Student: The target is a bacterial ATP-binding protein, or possibly one domain of it: MLNFKKKISLTSLDEEQNIISKKISELKPVKGFSQFVLYAISELFANINEHSKAKNAFIELKIDKEKCLIKISDDGKGLRKSYNQNKIYPKDDFSAIEFALSGLSTKNFRERGFGLYSVKKLALALGGEMVIESGKAKATIQKENIKFNHLKKDIKGLSITLKTNVREINFYKHME

The starting binder is a nanobody: EVQLVESGGGLVQAGGSLRLSCVASGITSPLNGMAWYRQPPGNERDWVATIMYALLDYADSVKGRFTVSRDNAKNTLYLQMNSLEPEDTATYYCWDFMRRIWGQGTLVTVSS

In silico complex, binder last:
């Protein structure tokens, strides 16, 4: 149904999101799913645009009748330094991920902070998982569990991977 | 601070039309994920329509009669409501998914 990878400069994010949204709207596979996909992409790109000081974003999007993969990453500062810019000082990269997942990251700056809490909730409601990588830390969120691992190599920026089932979701109820 | 202000509500006869506006102030980025909700008197707030970039979505009860659109140059979201029915009587709210803020609402009353 849909399968592509793209490197996107930050100056082109809005234009590219319009292009992607048109492709997603044409899929219309199940009720609520297209809204989830576009919301997740929009939140993750907004995080890059507002917090990362990246030059580039990277997207991989694969959607068939049963499975969805969304991977968005950037070449910016990563979560910990982004919090530091907003005078929030997580102890380490693992704590920075916990802040982003709690939605707390967002109180002082978060009409549009990291948005990872909502994206996580939606991905889990779709029977999926979320993988977050920043700095030295990797978190894998699945069902009721979060598993942390050290990355062998530090990553630059932030990488978010969502893997979900393709199924109906009451998107508007979950967004309340 | 970001604020959403709806306008364009009022009293209209069944079969008539209204255009609602939702103007955003205090924003630094476009209105790319917005929705309209409505709250009929004495009832819960119901979703009406969504616009997210090029993706449009409508509740079944309004599909074909209502059209959502936006003008990012004016930071304004619109709801064109045609063929209004008494069941459309409600306070209409705009909602920003990305910023998670509600407007204060505008009352639409459709008389038979």

Where do they meet?

Tutor: On a mostly helical surface. The binder's CDR2 loop lies along target residues from Gln17 to Tyr39 and also reaches Tyr172. Its CDR3 loop meets the target around Tyr39, Glu43, Phe171 and Met175. Numbering is sequential, not by an antibody scheme. Every structure and outcome here is a model's prediction, with no assay behind it.

Student: In the first step, does Met52Thr weaken the interaction?

Tutor: Yes, the predicted interaction is far weaker. Binder Met52, in CDR2, rests against target Leu38 and Tyr39, while the threonine variant has no reliably modelled position on the target. A short, branched side chain probably cannot reach that hydrophobic patch. The starting design remains the current lead.

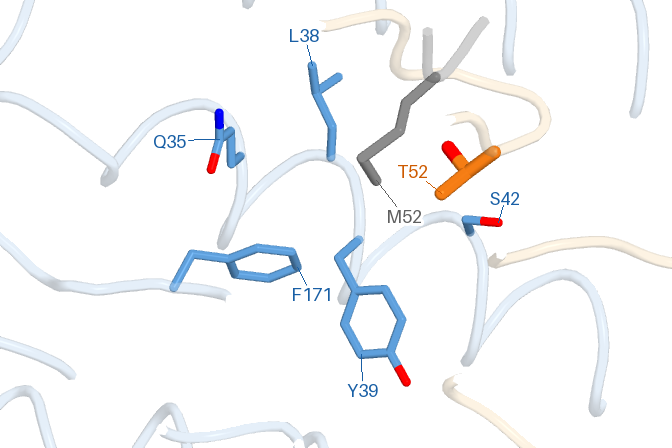
Met52Thr near target Leu38, Tyr39 and Phe171, with the old side chain gray, the new one orange and target residues blue. Only one of the repeated predictions is pictured each time, with dashes for its possible hydrogen bonds; some don't hold up in repeat predictions, and the text doesn't count them.

Student: Say whether Pro30Met/Asp57Tyr raises binding.

Tutor: It doesn't; it lowers predicted binding, so both swaps are dropped. Binder position 30, in CDR1, only grazes target Asp14 either way. In CDR2, Asp57 hydrogen-bonds to target Gln35 and Tyr172, whereas tyrosine bonds to Ser34 and leans on Gln35. Binder Leu55 loses target Ser34 and Gln35, suggesting that the ring crowds it, though neither swap is isolated.

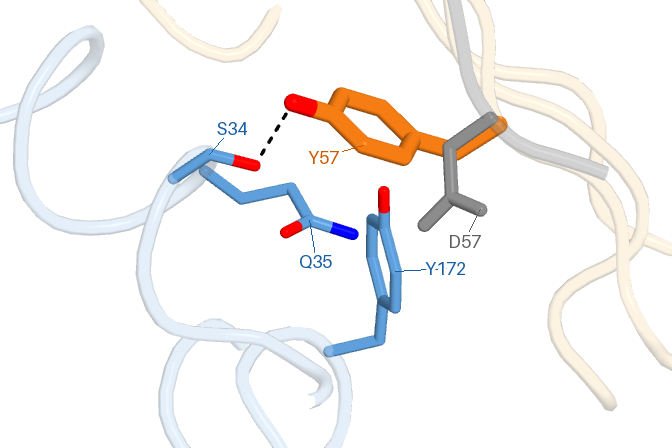
Asp57Tyr beside target Ser34, Gln35 and Tyr172.

Student: What consequence does Tyr53Gly have for binding?

Tutor: Predicted binding becomes stronger, and this becomes the current lead. Binder Tyr53, in CDR2, hydrogen-bonds to target Gln17 and also touches Asn18 and Ser21; glycine merely brushes Ser21. However, binder Pro30 now meets target Asp14 and Asn18, and binder Leu31 meets Gln17. Tyrosine may fit awkwardly despite its contacts, keeping CDR1 away.

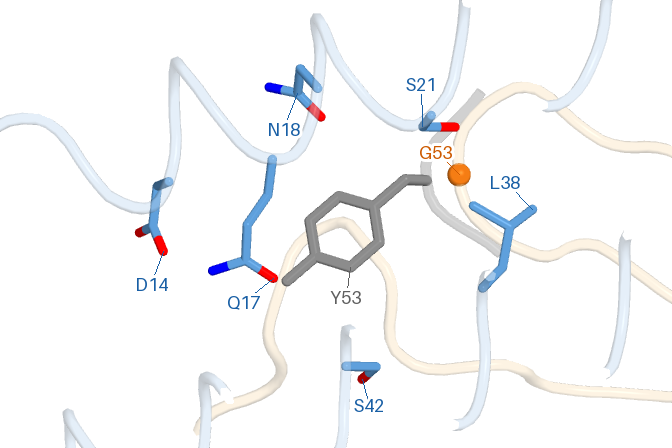
Tyr53Gly beside target Asp14, Gln17, Asn18 and Ser21.

Student: What is the net effect of adding Ala54His to the current lead?

Tutor: No net effect is predicted, so alanine stays. Binder Ala54, in CDR2, touches target Lys22 and bonds through its backbone to Ser21. Histidine keeps both, adding another bond to Ser21 and contact with target Asn18. Binder Pro30 loses Asn18, which may offset the gain.

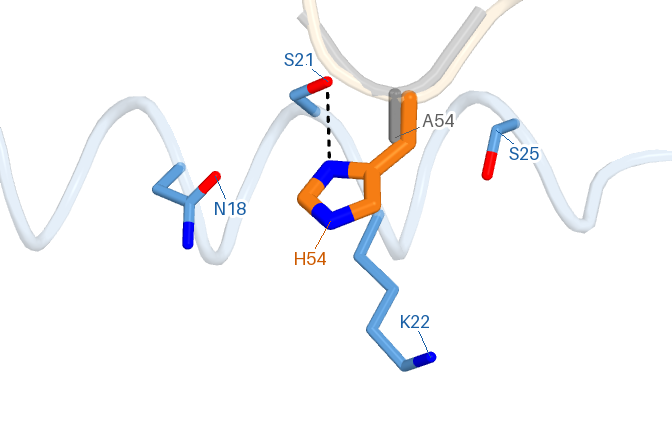
Ala54His beside target Asn18, Ser21 and Lys22.

Student: Does Ala54Trp weaken the interaction?

Tutor: No, the modelled interaction is essentially unaffected, and the swap is not kept. Tryptophan covers target Asn18, Ser21 and Lys22 and hydrogen-bonds to Asn18, but the backbone bond to Ser21 disappears and binder Pro30 loses contacts. Extra bulk here seems only to trade one contact for another.

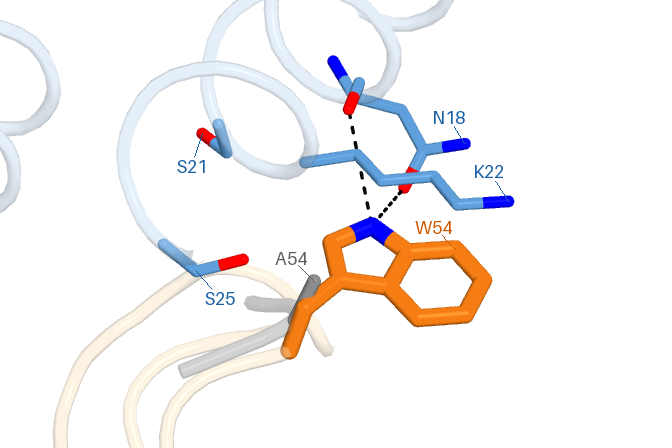
Ala54Trp beside target Asn18, Ser21 and Lys22.

Student: Say whether Met52Tyr/Arg100Ser raises binding.

Tutor: It doesn't; predicted binding falls sharply, and the current lead stands. Binder Tyr52 keeps target Leu38 and Tyr39 and adds Ser42, but loses Gln35 and Phe171. In CDR3, Arg100 hydrogen-bonds to target Ser118 and the Met175 backbone, while serine finds no lasting partner. The rigid ring, the lost reach or both could be responsible.

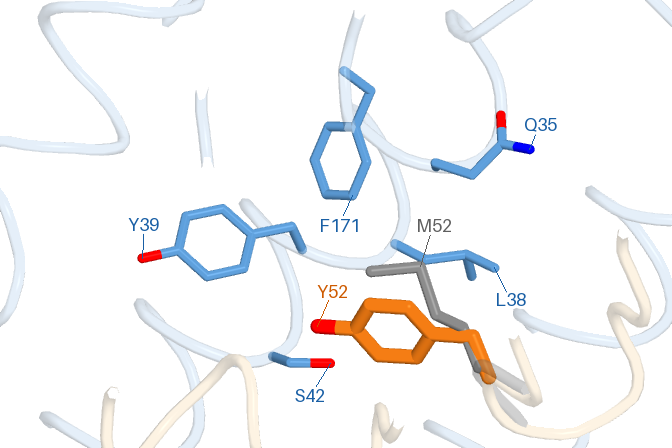
Met52Tyr among target Gln35, Leu38, Tyr39, Ser42 and Phe171.

Student: What does Gly33Met do to binding?

Tutor: Computed binding becomes stronger. Binder Gly33, in CDR1, has no stable contact, whereas methionine reaches target Leu38, Tyr39 and Ser42. Filling space beside that hydrophobic patch apparently outweighs the contacts that binder Pro30 and Leu31 lose. The current lead now carries Gly33Met/Tyr53Gly.

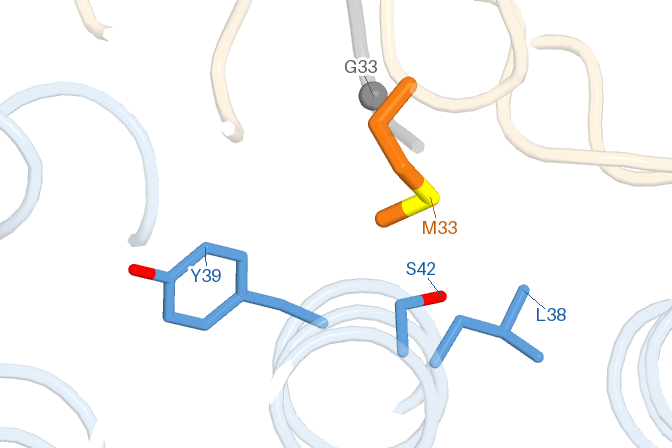
Gly33Met beside target Leu38, Tyr39 and Ser42.

Student: What is the net effect of Asp57Leu in the next step?

Tutor: Essentially none is predicted, so aspartate stays. Leucine gives up the hydrogen bonds to target Gln35 and Tyr172 and simply rests against Gln35. Those bonds may be worth little overall, since polar groups must shed water to form them.

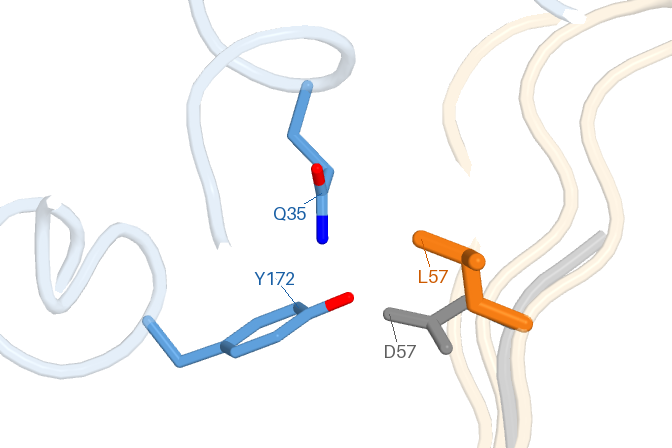
Asp57Leu beside target Gln35 and Tyr172.

Student: Does Gly53Asp weaken the interaction?

Tutor: No, the predicted interaction is about the same, and glycine stays. Aspartate hydrogen-bonds to target Gln17 and sits against Ser21, while contact with target Tyr39 passes from binder Met33 to Met52. The new bond may only repay the cost of partly burying a charge.

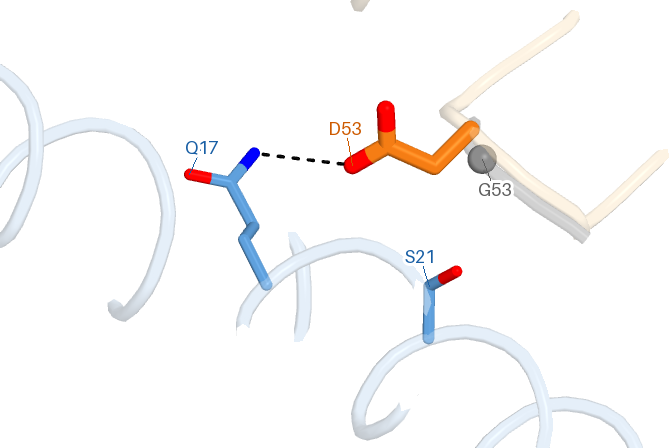
Gly53Asp beside target Gln17 and Ser21.

Student: Say whether Ala54Pro/Asp57Glu raises binding.

Tutor: It doesn't; it lowers modelled binding, and neither swap is kept. Binder Glu57 preserves the bonds to target Gln35 and Tyr172. Binder Pro54 exchanges target Lys22 for Ser25 and loses the backbone bond to Ser21. Proline's rigid backbone, lacking an amide hydrogen, is a plausible cause, but glutamate could contribute.

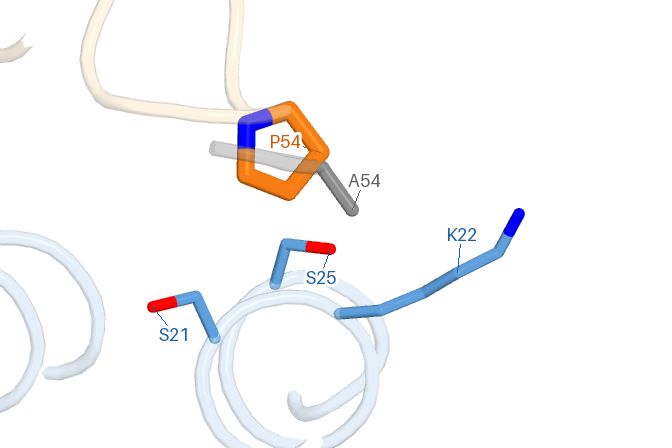
Ala54Pro beside target Ser21, Lys22 and Ser25.

Student: What consequence does Arg100Lys have?

Tutor: None to speak of; predicted binding is unchanged, so arginine stays. Its hydrogen bond to target Ser118 gives way to one from lysine to target Tyr39. Either long, positive side chain seems able to find a partner here.

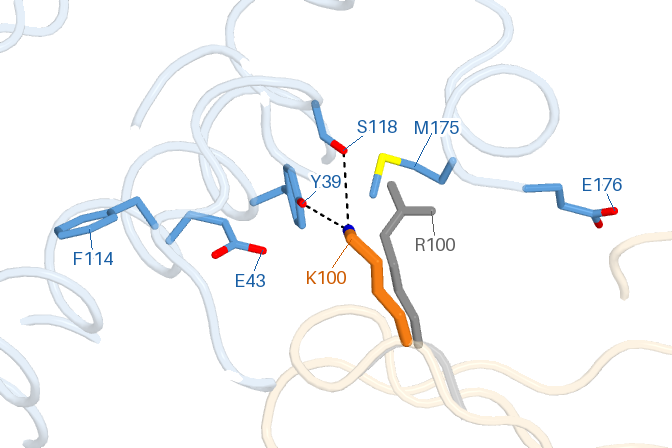
Arg100Lys near target Tyr39, Glu43 and Ser118.

Student: What is the net effect when the current lead takes Phe97Gly?

Tutor: A net loss in predicted binding, so phenylalanine stays. Binder Phe97, in CDR3, nestles among target Tyr39, Phe171, Tyr172 and Met175; glycine only skims Tyr39 and Glu43. Binder Met33 shifts toward target Phe171 and Tyr172, leaving Leu38 and Ser42. That apparently cannot replace a ring in this largely aromatic cluster.

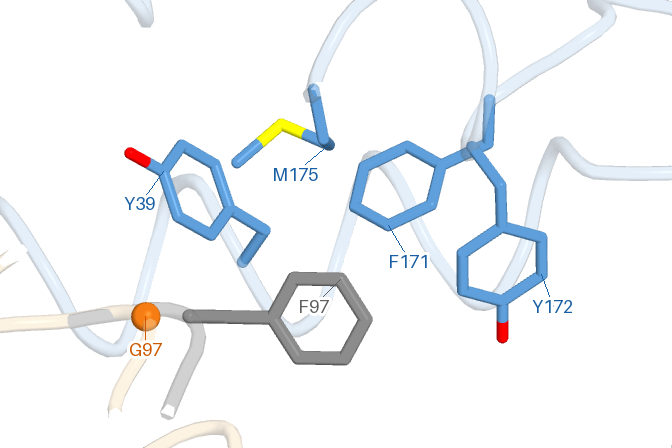
Phe97Gly among target Tyr39, Phe171, Tyr172 and Met175.

Student: Does Leu55Asn/Phe97His weaken the interaction?

Tutor: Yes, it greatly weakens the predicted interaction, and both swaps are dropped. Binder Leu55, in CDR2, ordinarily lies against target Ser25, Ser34, Gln35 and Leu38, while Phe97 fills the aromatic cluster. Making both more polar probably undermines two hydrophobic anchors, but there is no dependable structure of this complex, and their effects cannot be separated.

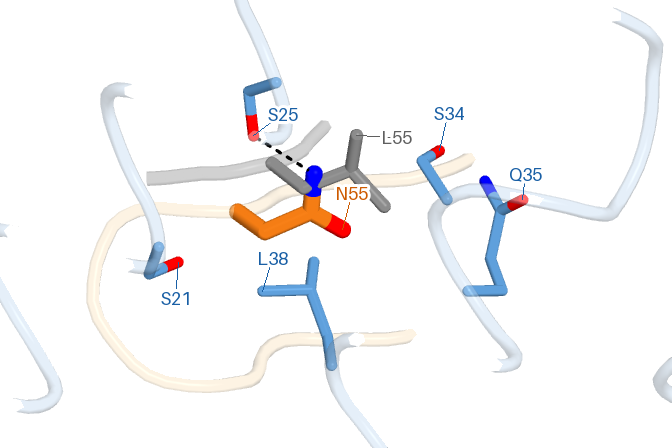
Leu55Asn near target Ser25, Ser34, Gln35 and Leu38.

Student: Say whether Asp57Thr raises binding.

Tutor: It doesn't; computed binding is flat, and the current lead stands. Threonine keeps the hydrogen bond to target Tyr172 and loses the one to Gln35. As with leucine, this suggests that the binder needs no negative charge here.

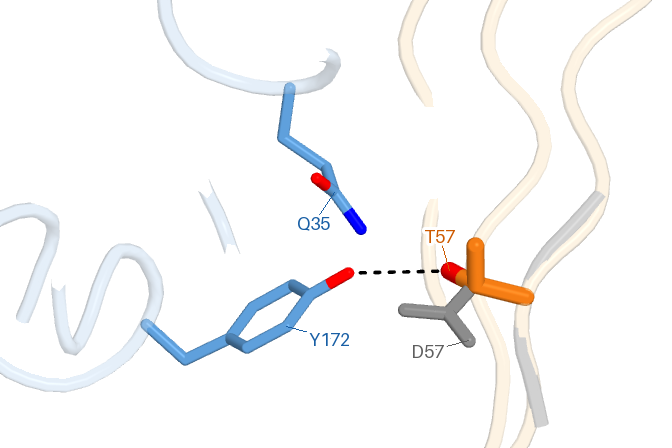
Asp57Thr beside target Gln35 and Tyr172.

Student: What consequence does Thr50Ser/Gly53Phe have?

Tutor: Predicted binding becomes stronger, and both swaps join the current lead. Binder Ser50, in CDR2, touches and hydrogen-bonds to target Tyr172 just as threonine does. Binder Phe53 spreads over target Asp14, Gln17 and Asn18, where glycine only brushes Ser21, and binder framework residue Tyr37 gains target Glu176. The ring may sit better without tyrosine's hydroxyl, but Met33 and Ser50 are now present too, so phenylalanine cannot take sole credit.

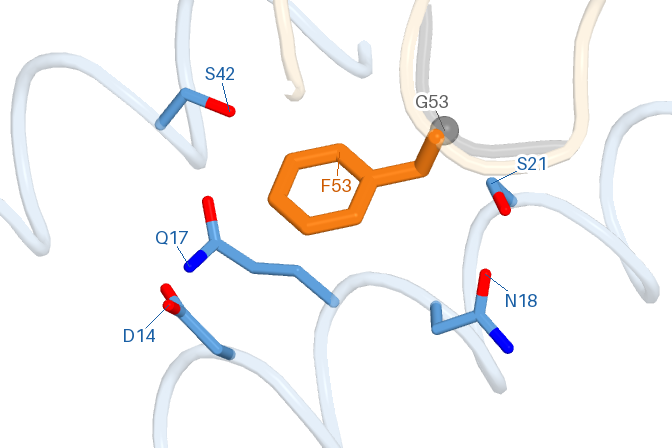
Gly53Phe beside target Asp14, Gln17 and Asn18.

Student: What is the net effect of Phe53Lys/Arg100Asn?

Tutor: A net loss in predicted binding, so neither is kept. Binder Lys53 hydrogen-bonds to target Gln17 and touches Ser21, but abandons Asp14 and Asn18. In the current lead, binder Arg100 bonds to target Tyr39 and forms a salt bridge with Glu43, although it lies near the target's positive Arg112. Asparagine makes no persistent contact. Any relief from repulsion seems outweighed by losses at one or both positions.

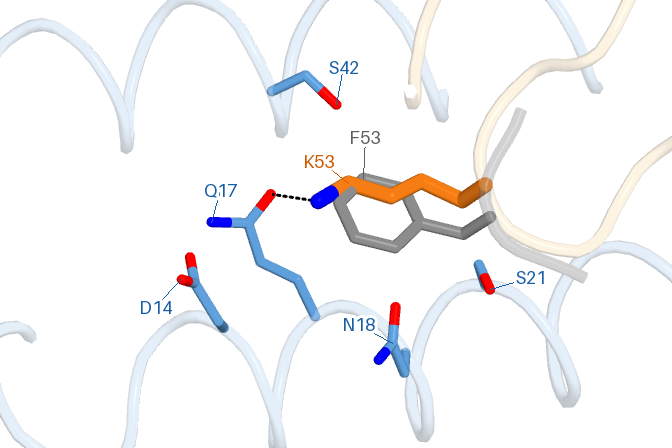
Phe53Lys beside target Asp14, Gln17, Asn18 and Ser21.

Student: Which design comes out best overall?

Tutor: The one carrying Gly33Met/Thr50Ser/Tyr53Phe. It is predicted to bind far better than the start, with a confidently modelled interface. Its sequence is: EVQLVESGGGLVQAGGSLRLSCVASGITSPLNMMAWYRQPPGNERDWVASIMFALLDYADSVKGRFTVSRDNAKNTLYLQMNSLEPEDTATYYCWDFMRRIWGQGTLVTVSS

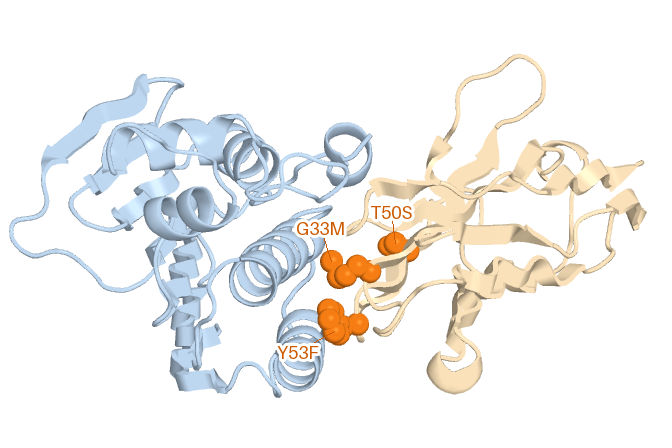
The final complex, with the target pale blue, the binder pale orange and side chains that differ from the start as orange spheres.

Student: What does this target want from a binder?

Tutor: The predictions favor a hydrophobic core: binder Met33 and Met52 around target Leu38, Tyr39 and Ser42, and the ring of binder Phe97 against target Phe171, Tyr172 and Met175. Single swaps support each. Binder Leu55 near target Leu38, Phe53 near target Gln17, and a long positive side chain at binder position 100 also look favorable, though that evidence rests mainly on paired swaps.

Other binder positions are more forgiving. Position 54 accepts alanine, histidine or tryptophan, position 57 accepts aspartate, leucine or threonine, and either serine or threonine at 50 bonds to target Tyr172. Added hydrogen bonds alone bring little predicted gain.

In the binder, the predictions argue against threonine at 52 and glycine at 97. Paired swaps also counsel caution with tyrosine at 52 or 57, proline at 54, polar replacements at 55 and 97, and short neutral side chains at 100.